Client: The target is a class IV adenylate cyclase from Archaea, with this sequence: MGKRGFECEIRFLIDDIDKFMKRVNEFNPIVFRKYAFNDVFYIPEQAGEEWVKGFKLLRVRRWIKPVKYSQILFTRVRYVTVKGIPFKHTVYKGGKIEFYRGAFKTAKKIVRDLGFRHWITVKKEWGCLYRLEALEGKILCIEKVKDLGYVGEIEVWGMDLEKIALKMRSLTYKLGIPIDRIEAKPLARIYYEKVLEGRH

The starting design is a 74-residue minibinder: NKEIKEEAEDLRDDAEEFYLKVFAAGPKFKKLLKEVDKLVDQVEDLVDNPDPKNAKKVLDANKKTFKELQKKFQ

A model of the two together, with the target as the first chain:
């Protein structure tokens, strides 16, 4: 569970993971969580643009490591650009809202009984949360997403979007992330566009 | 084929449900929990990366292993 306030994050695709990790290692990273999970996204039968664009997100998160269990999670996100930085901003305080925790079979049945159908599955083959001690202890997430590659995320929590944007600008500069490489859409939408629409 | 993938998904779901029961039973079943965890991972690999030549054989072997592990819990 995160801090009170809005969860804000930037996301970027990592073309050369070895080069990026060399840069990260300059900031004394401390691994504090390793995991794997699949996000199984569901959409109503008559979904409007907010569902398809990934701004309303209903998912069964199926944890694989370190312990196997599933959650039904709902959230709404917006993308804002503040001081030139595009970032995700969750609509609900606390981020994602958990409706259920238990077996994957049961979670799937619940969302289907509510009238939702499967949309896409984003498989995070592994994920790692780093605390960057030399960068004010900020959290960097690196994930390997099946069929998409490596994805980085930086989270900053707060109520003041301008302060958040200034922190994001500082972090991206220090980590060598060009602003034009920051994705301005949710991961589910990125995956849909690059992996599913690009297949024949 | 499509039927084998569906059977593998059902087995994966059933094995995960069993995993949760073993997990809830506590630390005296830690060895069994690791065995069930491995089984779920093996079935997941079959779901995700089926080898069409061997898929039925692998599925049947995992079904047999699942039954054996369930007996260890009783």
């Amino acid at each position: 569970m995160g801090k009170r306030g809005f969860e804000c994050e930037i996301r970027f695709l990592i073309d050369d993971i070895d080069k990026f990790m060399k840069r990260v290692n300059e900031f004394n990273p401390i691994v504090f969580r390793k995991y794997a999970f699949n996000d199984v996204f569901y959409i109503p039968e008559q979904a409007g643009e907010e569902w398809v664009k990934g701004f309303k997100l209903l998912r069964v998160r199926r944890w694989i490591k370190p312990v196997k269990y599933s959650q039904i999670l709902f959230t709404r996100v917006r993308y804002v650009t503040v001081k030139g930085i595009p970032f995700k901003h969750t609509v609900y305080k606390g981020g994602k809202i958990e409706f259920y925790r238990g077996a994957f079979k049961t979670a799937k049945k619940i969302v289907r009984d509510l009238g939702f159908r499967h949309w896409i599955t984003v498989k995070k083959e592994w994920g790692c949360l780093y605390r960057l001690e030399a960068l004010e202890g900020k959290i960097l997430c690196i994930e390997k997403v099946k069929d998409l590659g490596y994805v980085g995320e930086i989270e900053v929590w707060g109520m003041d979007l301008e302060k958040i944007a200034l922190k994001m600008r500082s972090l991206t500069y220090k980590l060598g992330i060009p602003i034009d490489r920051i994705e301005a859409k949710p991961l589910a939408r990125i995956y849909y566009e690059k992996v599913l629409e690009g297949r024949h | 084929n499509k039927e084998i993938k569906e059977e593998a998904e059902d087995l994966r779901d059933d094995a995960e449900e069993f995993y949760l029961k073993v997990f809830a039973a506590g630390p005296k079943f830690k060895k069994l929990l690791k065995e069930v965890d491995k089984l779920v991972d093996q079935v997941e690999d079959l779901v995700d990366n089926p080898d069409p030549k061997n898929a039925k054989k692998v599925l049947d072997a995992n079904k047999k292993t699942f039954k054996e592990l369930q007996k260890k819990f009783q």

All structures and binding changes discussed here are computational predictions, not experimental observations.

What does the first step, Y19R+E44D, do?

Consultant: On the binder's first helix, Tyr19 rests against target Val67 and Lys68; on its second, Glu44 forms a salt bridge with target Arg62. The pair is predicted to destabilize the complex greatly, leaving no reliable binding arrangement. Arginine beside a lysine may be repelled, but the mutations can't be judged separately here.

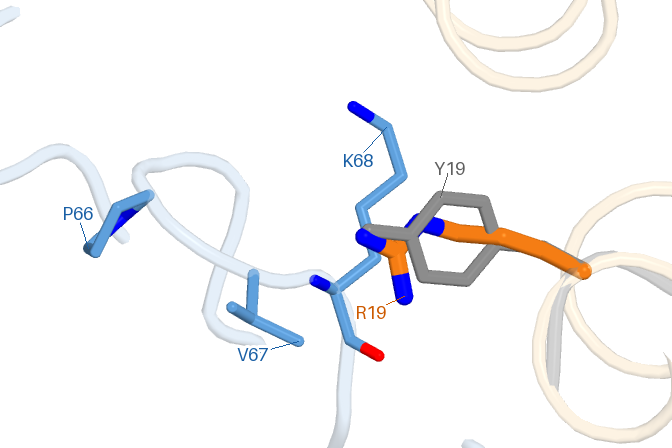
Y19R overlaid on the earlier design's pose near target Pro66, Val67 and Lys68, with the old side chain gray, the new one orange and target residues blue. The close-ups each come from a single predicted structure, whose polar contacts are dashed; a bond that most other predictions lack is treated as absent in the text.

Client: What about Y19E+D41W?

Consultant: Besides Tyr19, this changes the binder's Asp41, which pairs with target Lys65 and Lys68 from the second helix. The predicted loss is large, and the binder's placement becomes uncertain. Losing the ring, the salt bridges or both could explain it.

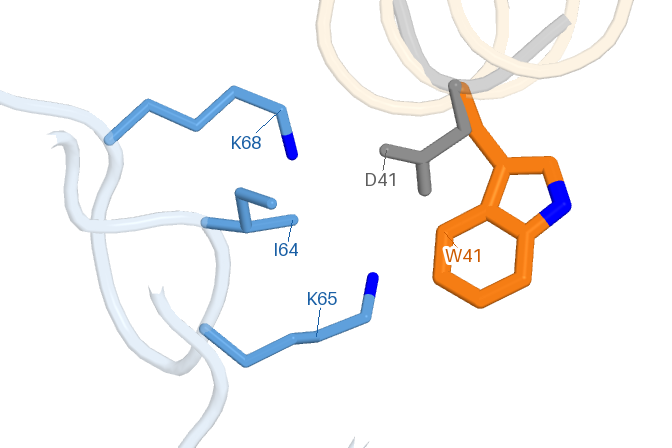
D41W overlaid on the earlier pose, with target Ile64, Lys65 and Lys68.

Client: And Y19Q+V40H?

Consultant: Binder Val40, on the second helix, lies against target Lys68, as Tyr19 does. This too is predicted to destabilize the complex severely, with no trustworthy pose. Polar replacements may cover the hydrocarbon stem of that lysine poorly.

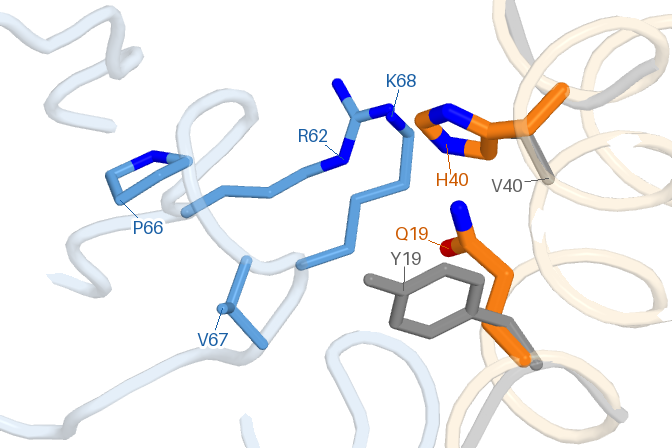
Y19Q+V40H overlaid on the earlier pose, with target Arg62, Pro66, Val67 and Lys68.

Client: How does N49Q fare alone?

Consultant: Asn49 sits in a binder loop and only grazes target Lys146. Predicted stability is essentially unchanged, so the starting design remains the current lead. Gln49 makes no lasting target contact, suggesting the original one matters little.

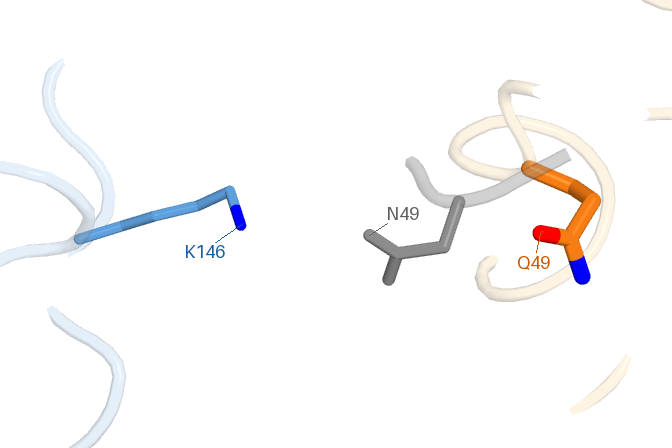
N49Q with target Lys146.

Client: And in combination, as R12Y+N49Q?

Consultant: Binder Arg12, on the first helix, leans on target Arg62, close to its positive charge and that of target Lys108. The result is a large predicted loss. No dependable pose emerges, and since N49Q alone is neutral, R12Y is the likely cause. Arginine's long, flexible chain may fit in a way that outweighs the repulsion.

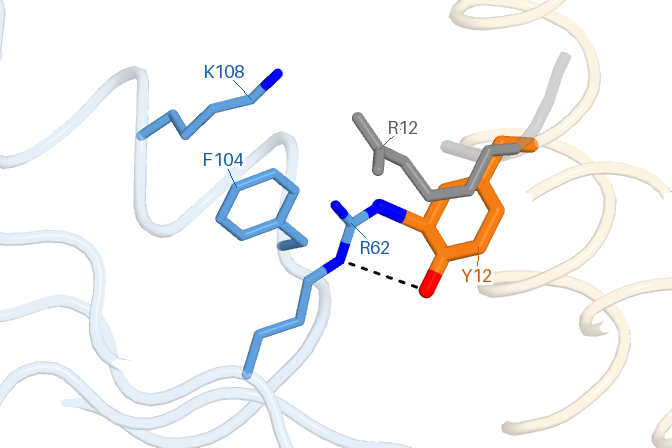
R12Y with target Arg62, Phe104 and Lys108.

Client: What happens with Y19Q+F23I?

Consultant: Binder Phe23, a helical turn beyond Tyr19, shares its contact with target Val67. Replacing both is predicted to destabilize the complex sharply. The pose is unresolved, perhaps because too little nonpolar surface remains against that target loop.

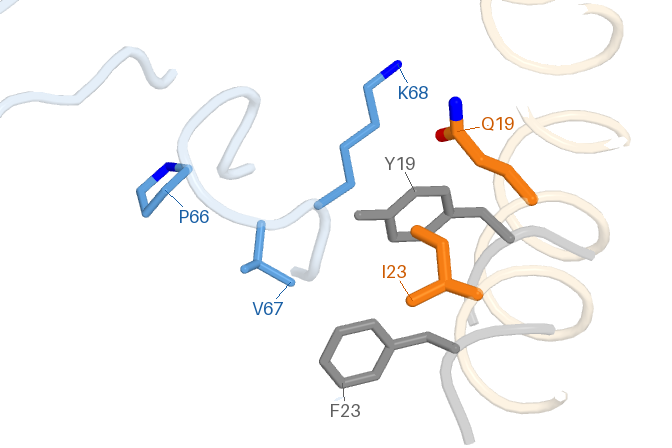
Y19Q+F23I with target Pro66, Val67 and Lys68.

Client: And R12Y+F23Y?

Consultant: These alter the binder's contacts with target Arg62 and Val67, respectively. Again the predicted loss is large, with no credible placement. R12Y already accompanies one such loss, so this says little about tyrosine at binder position 23.

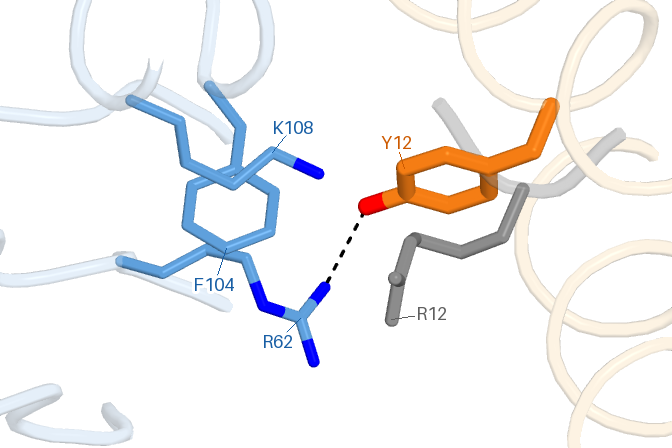
R12Y with target Arg62, Phe104 and Lys108.

Client: What does E44D do by itself?

Consultant: It shortens the binder side chain that pairs with target Arg62. This is predicted to stabilize the complex and becomes the current lead. Asp44 keeps the salt bridge, and binder Asp13 now also rests against target Lys105. The shorter acid may let the helices seat better. In hindsight, Y19R is the likely source of the first step's loss.

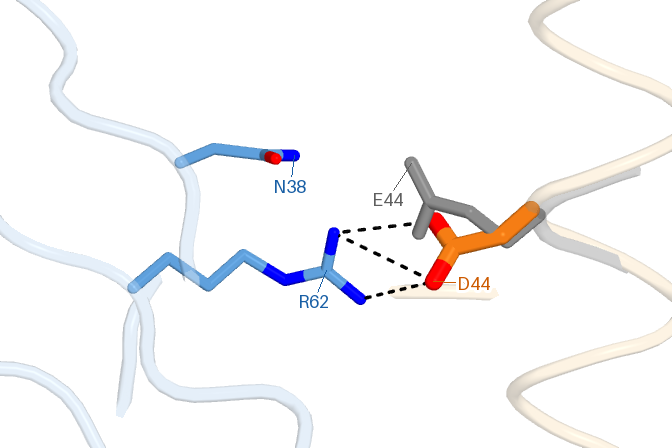
E44D with target Asn38 and Arg62.

Client: From that lead, what about D37S+V58T?

Consultant: Binder Asp37, on the second helix, forms salt bridges with target Lys65 and Lys68, while Val58, on the third, has no persistent target contact. There is a predicted loss, so neither is kept. Ser37 merely brushes Lys68, Thr58 stays off the target, and binder Arg12 is no longer near target Lys108. The missing negative charge is the likeliest explanation, though V58T could contribute.

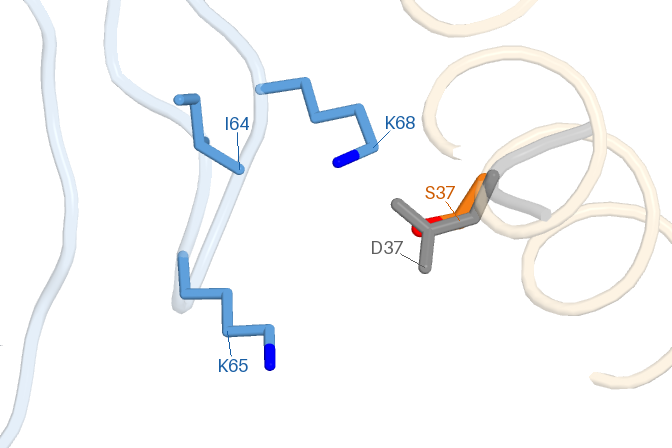
D37S with target Ile64, Lys65 and Lys68.

Client: And F23L+D60N?

Consultant: Binder Phe23 lies against target Val67, and Asp60, on the third helix, makes no regular target contact. Together they give a predicted gain and join E44D in the current lead. Leu23 only skims Val67 and Asn60 remains out of contact, so the contacts don't explain the gain or show which mutation supplies it.

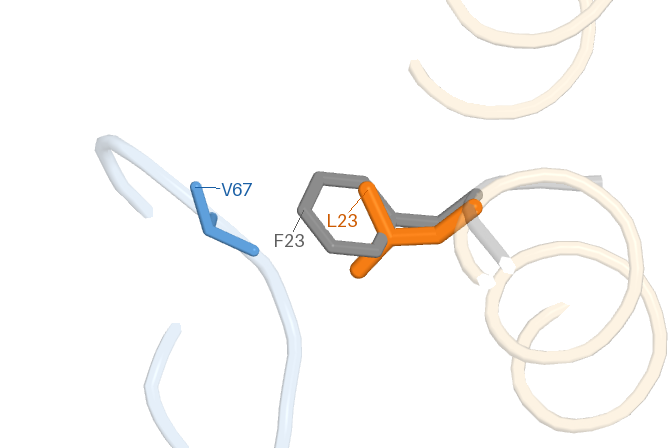
F23L with target Val67.

Client: How does E17Y+D37N go?

Consultant: Binder Glu17, on the first helix, lightly touches target Ala103 and Lys105, and Asp37 pairs with target Lys65 and Lys68. The combination is predicted to destabilize the complex greatly, leaving the pose in doubt. Both mutations remove negative charge near lysines, which may be the reason. Asparagine has aspartate's shape but cannot form a salt bridge.

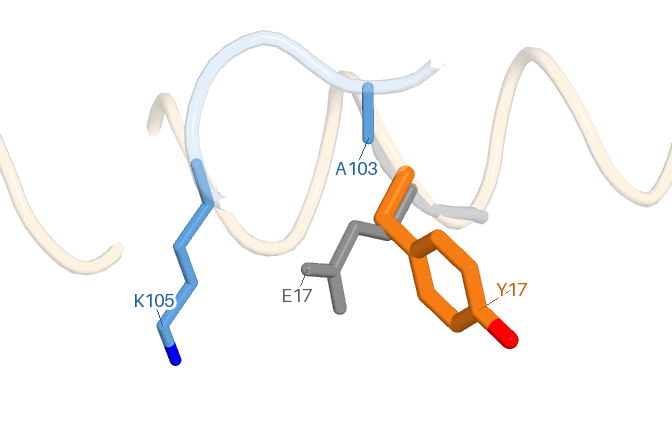
E17Y overlaid on the earlier pose, with target Ala103 and Lys105.

Client: What about E16D+V47I?

Consultant: Binder Glu16, on the first helix, has a salt bridge to target Arg62; Val47, on the second, makes no sustained target contact. The pair is predicted to stabilize the complex, and both enter the current lead. Asp16 trades the salt bridge for a hydrogen bond to the backbone of target Phe104, and binder Leu20 gains contact with target Tyr69. Ile47 stays clear of the target. A closer fit of the first helix is plausible, but neither mutation is tested alone.

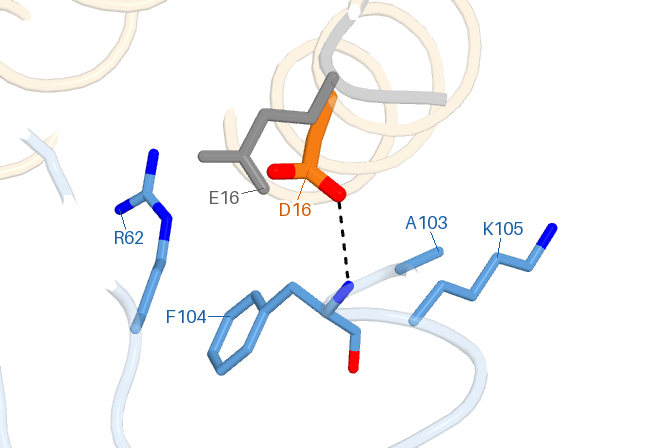
E16D with target Arg62, Ala103, Phe104 and Lys105.

Client: And D13W+D37Q?

Consultant: Binder Asp13, on the first helix, rests on target Lys105 and pairs with Lys108, while Asp37 holds target Lys65 and Lys68. A large predicted loss follows, without a convincing pose. Neutralizing acids on both helices probably removes attraction at separate lysine patches, and tryptophan's bulk may add to the trouble.

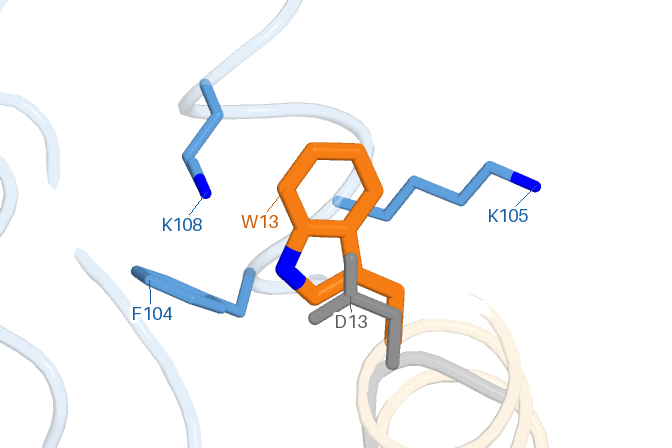
D13W with target Phe104, Lys105 and Lys108.

Client: What does R12I+V40D do?

Consultant: Binder Arg12 by now lies against target Phe104 as well as Arg62, and Val40 against target Lys68. The change is predicted to destabilize the complex substantially. Ile12 hardly reaches Arg62. Asp40 keeps the Lys68 contact, and both it and binder Asp16 form salt bridges with Arg62. However, binder Asp14 loses its salt bridge to target Lys105, and binder Asp16 and Tyr19 lose hydrogen bonds to the backbone of target Phe104 and Lys68, respectively. The new charge pairs apparently cannot make up for a loosened first helix.

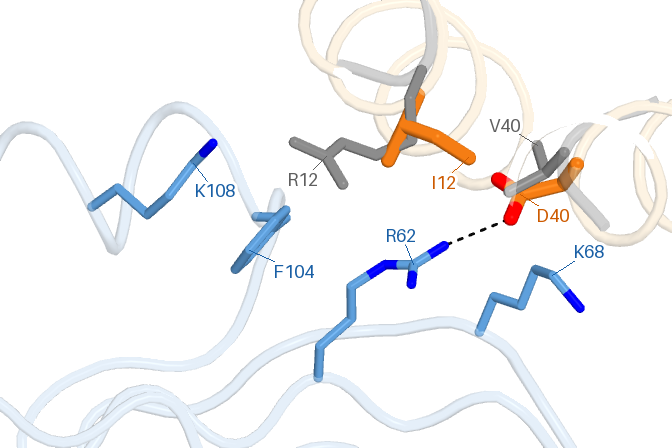
R12I+V40D with target Arg62, Lys68, Phe104 and Lys108.

Client: And E17L on its own?

Consultant: In the current lead, binder Glu17 just brushes target Ala103. The predicted loss is large, and no reliable pose remains. So faint a contact doesn't explain that. Longer-range attraction to this positive surface may matter, which would also fit the loss with E17Y+D37N.

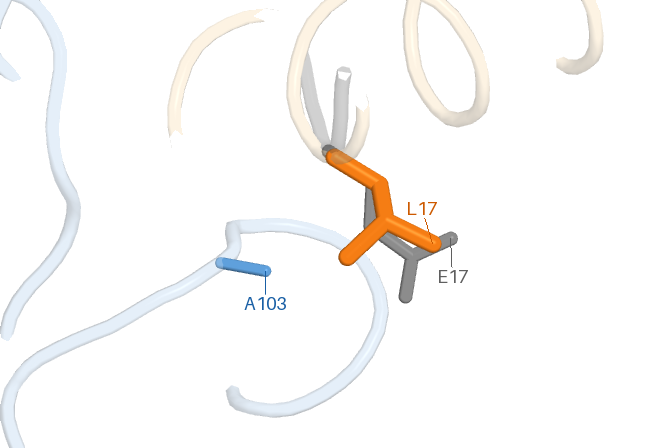
E17L overlaid on the earlier pose, with target Ala103.

Client: What about R12D+D41R?

Consultant: Binder Arg12 contacts target Arg62 and Phe104, and Asp41 pairs with target Lys65 and Lys68. Reversing both charges is predicted to destabilize the complex heavily, leaving the binder's position unclear. Arg41 would face like charges, and Asp12 may be too short to keep arginine's contacts.

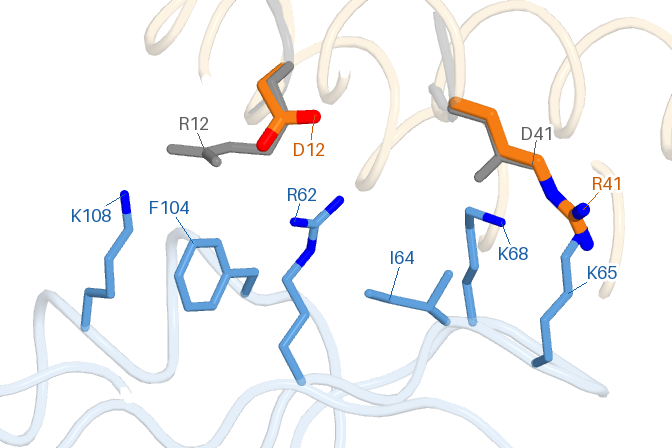
R12D+D41R overlaid on the earlier pose, with target Arg62, Ile64, Lys65, Lys68, Phe104 and Lys108.

Client: Which design is best overall?

Consultant: The one carrying E16D+F23L+E44D+V47I+D60N, with a large predicted gain over the start and a confidently modelled interface: NKEIKEEAEDLRDDADEFYLKVLAAGPKFKKLLKEVDKLVDQVDDLIDNPDPKNAKKVLNANKKTFKELQKKFQ

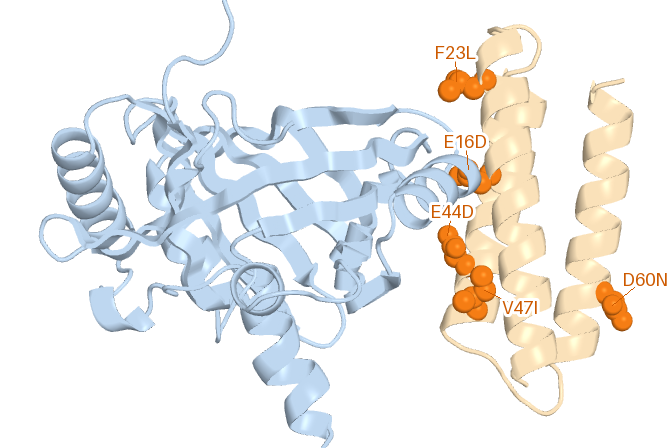
The final complex, with the target pale blue, the binder pale orange and side chains that differ from the start as orange spheres.

Client: So what does this target want from a binder?

Consultant: The predictions favor acids facing its positive surface. Binder Asp13 and Asp14 meet target Lys108 and Lys105, Asp37 and Asp41 share target Lys65 and Lys68, Asp44 meets target Arg62, and Asp48 meets target Lys123. Aspartate is preferred to glutamate at binder position 44, and possibly at 16, where it bonds to the backbone of target Phe104.

They also favor close nonpolar contact: binder Tyr19 against target Val67 and Lys68, Val40 against that same lysine, and Leu20 against target Tyr69, Gly102 and Ala103. Binder position 23 accepts leucine in place of an aromatic ring.

Avoid neutralizing or reversing the interface acids, or putting polar or charged replacements at Tyr19, although that evidence comes from paired mutations. Keep binder Arg12 despite its positive neighbors, and Glu17 despite its slight contact, since every tested replacement of either comes with a large predicted loss.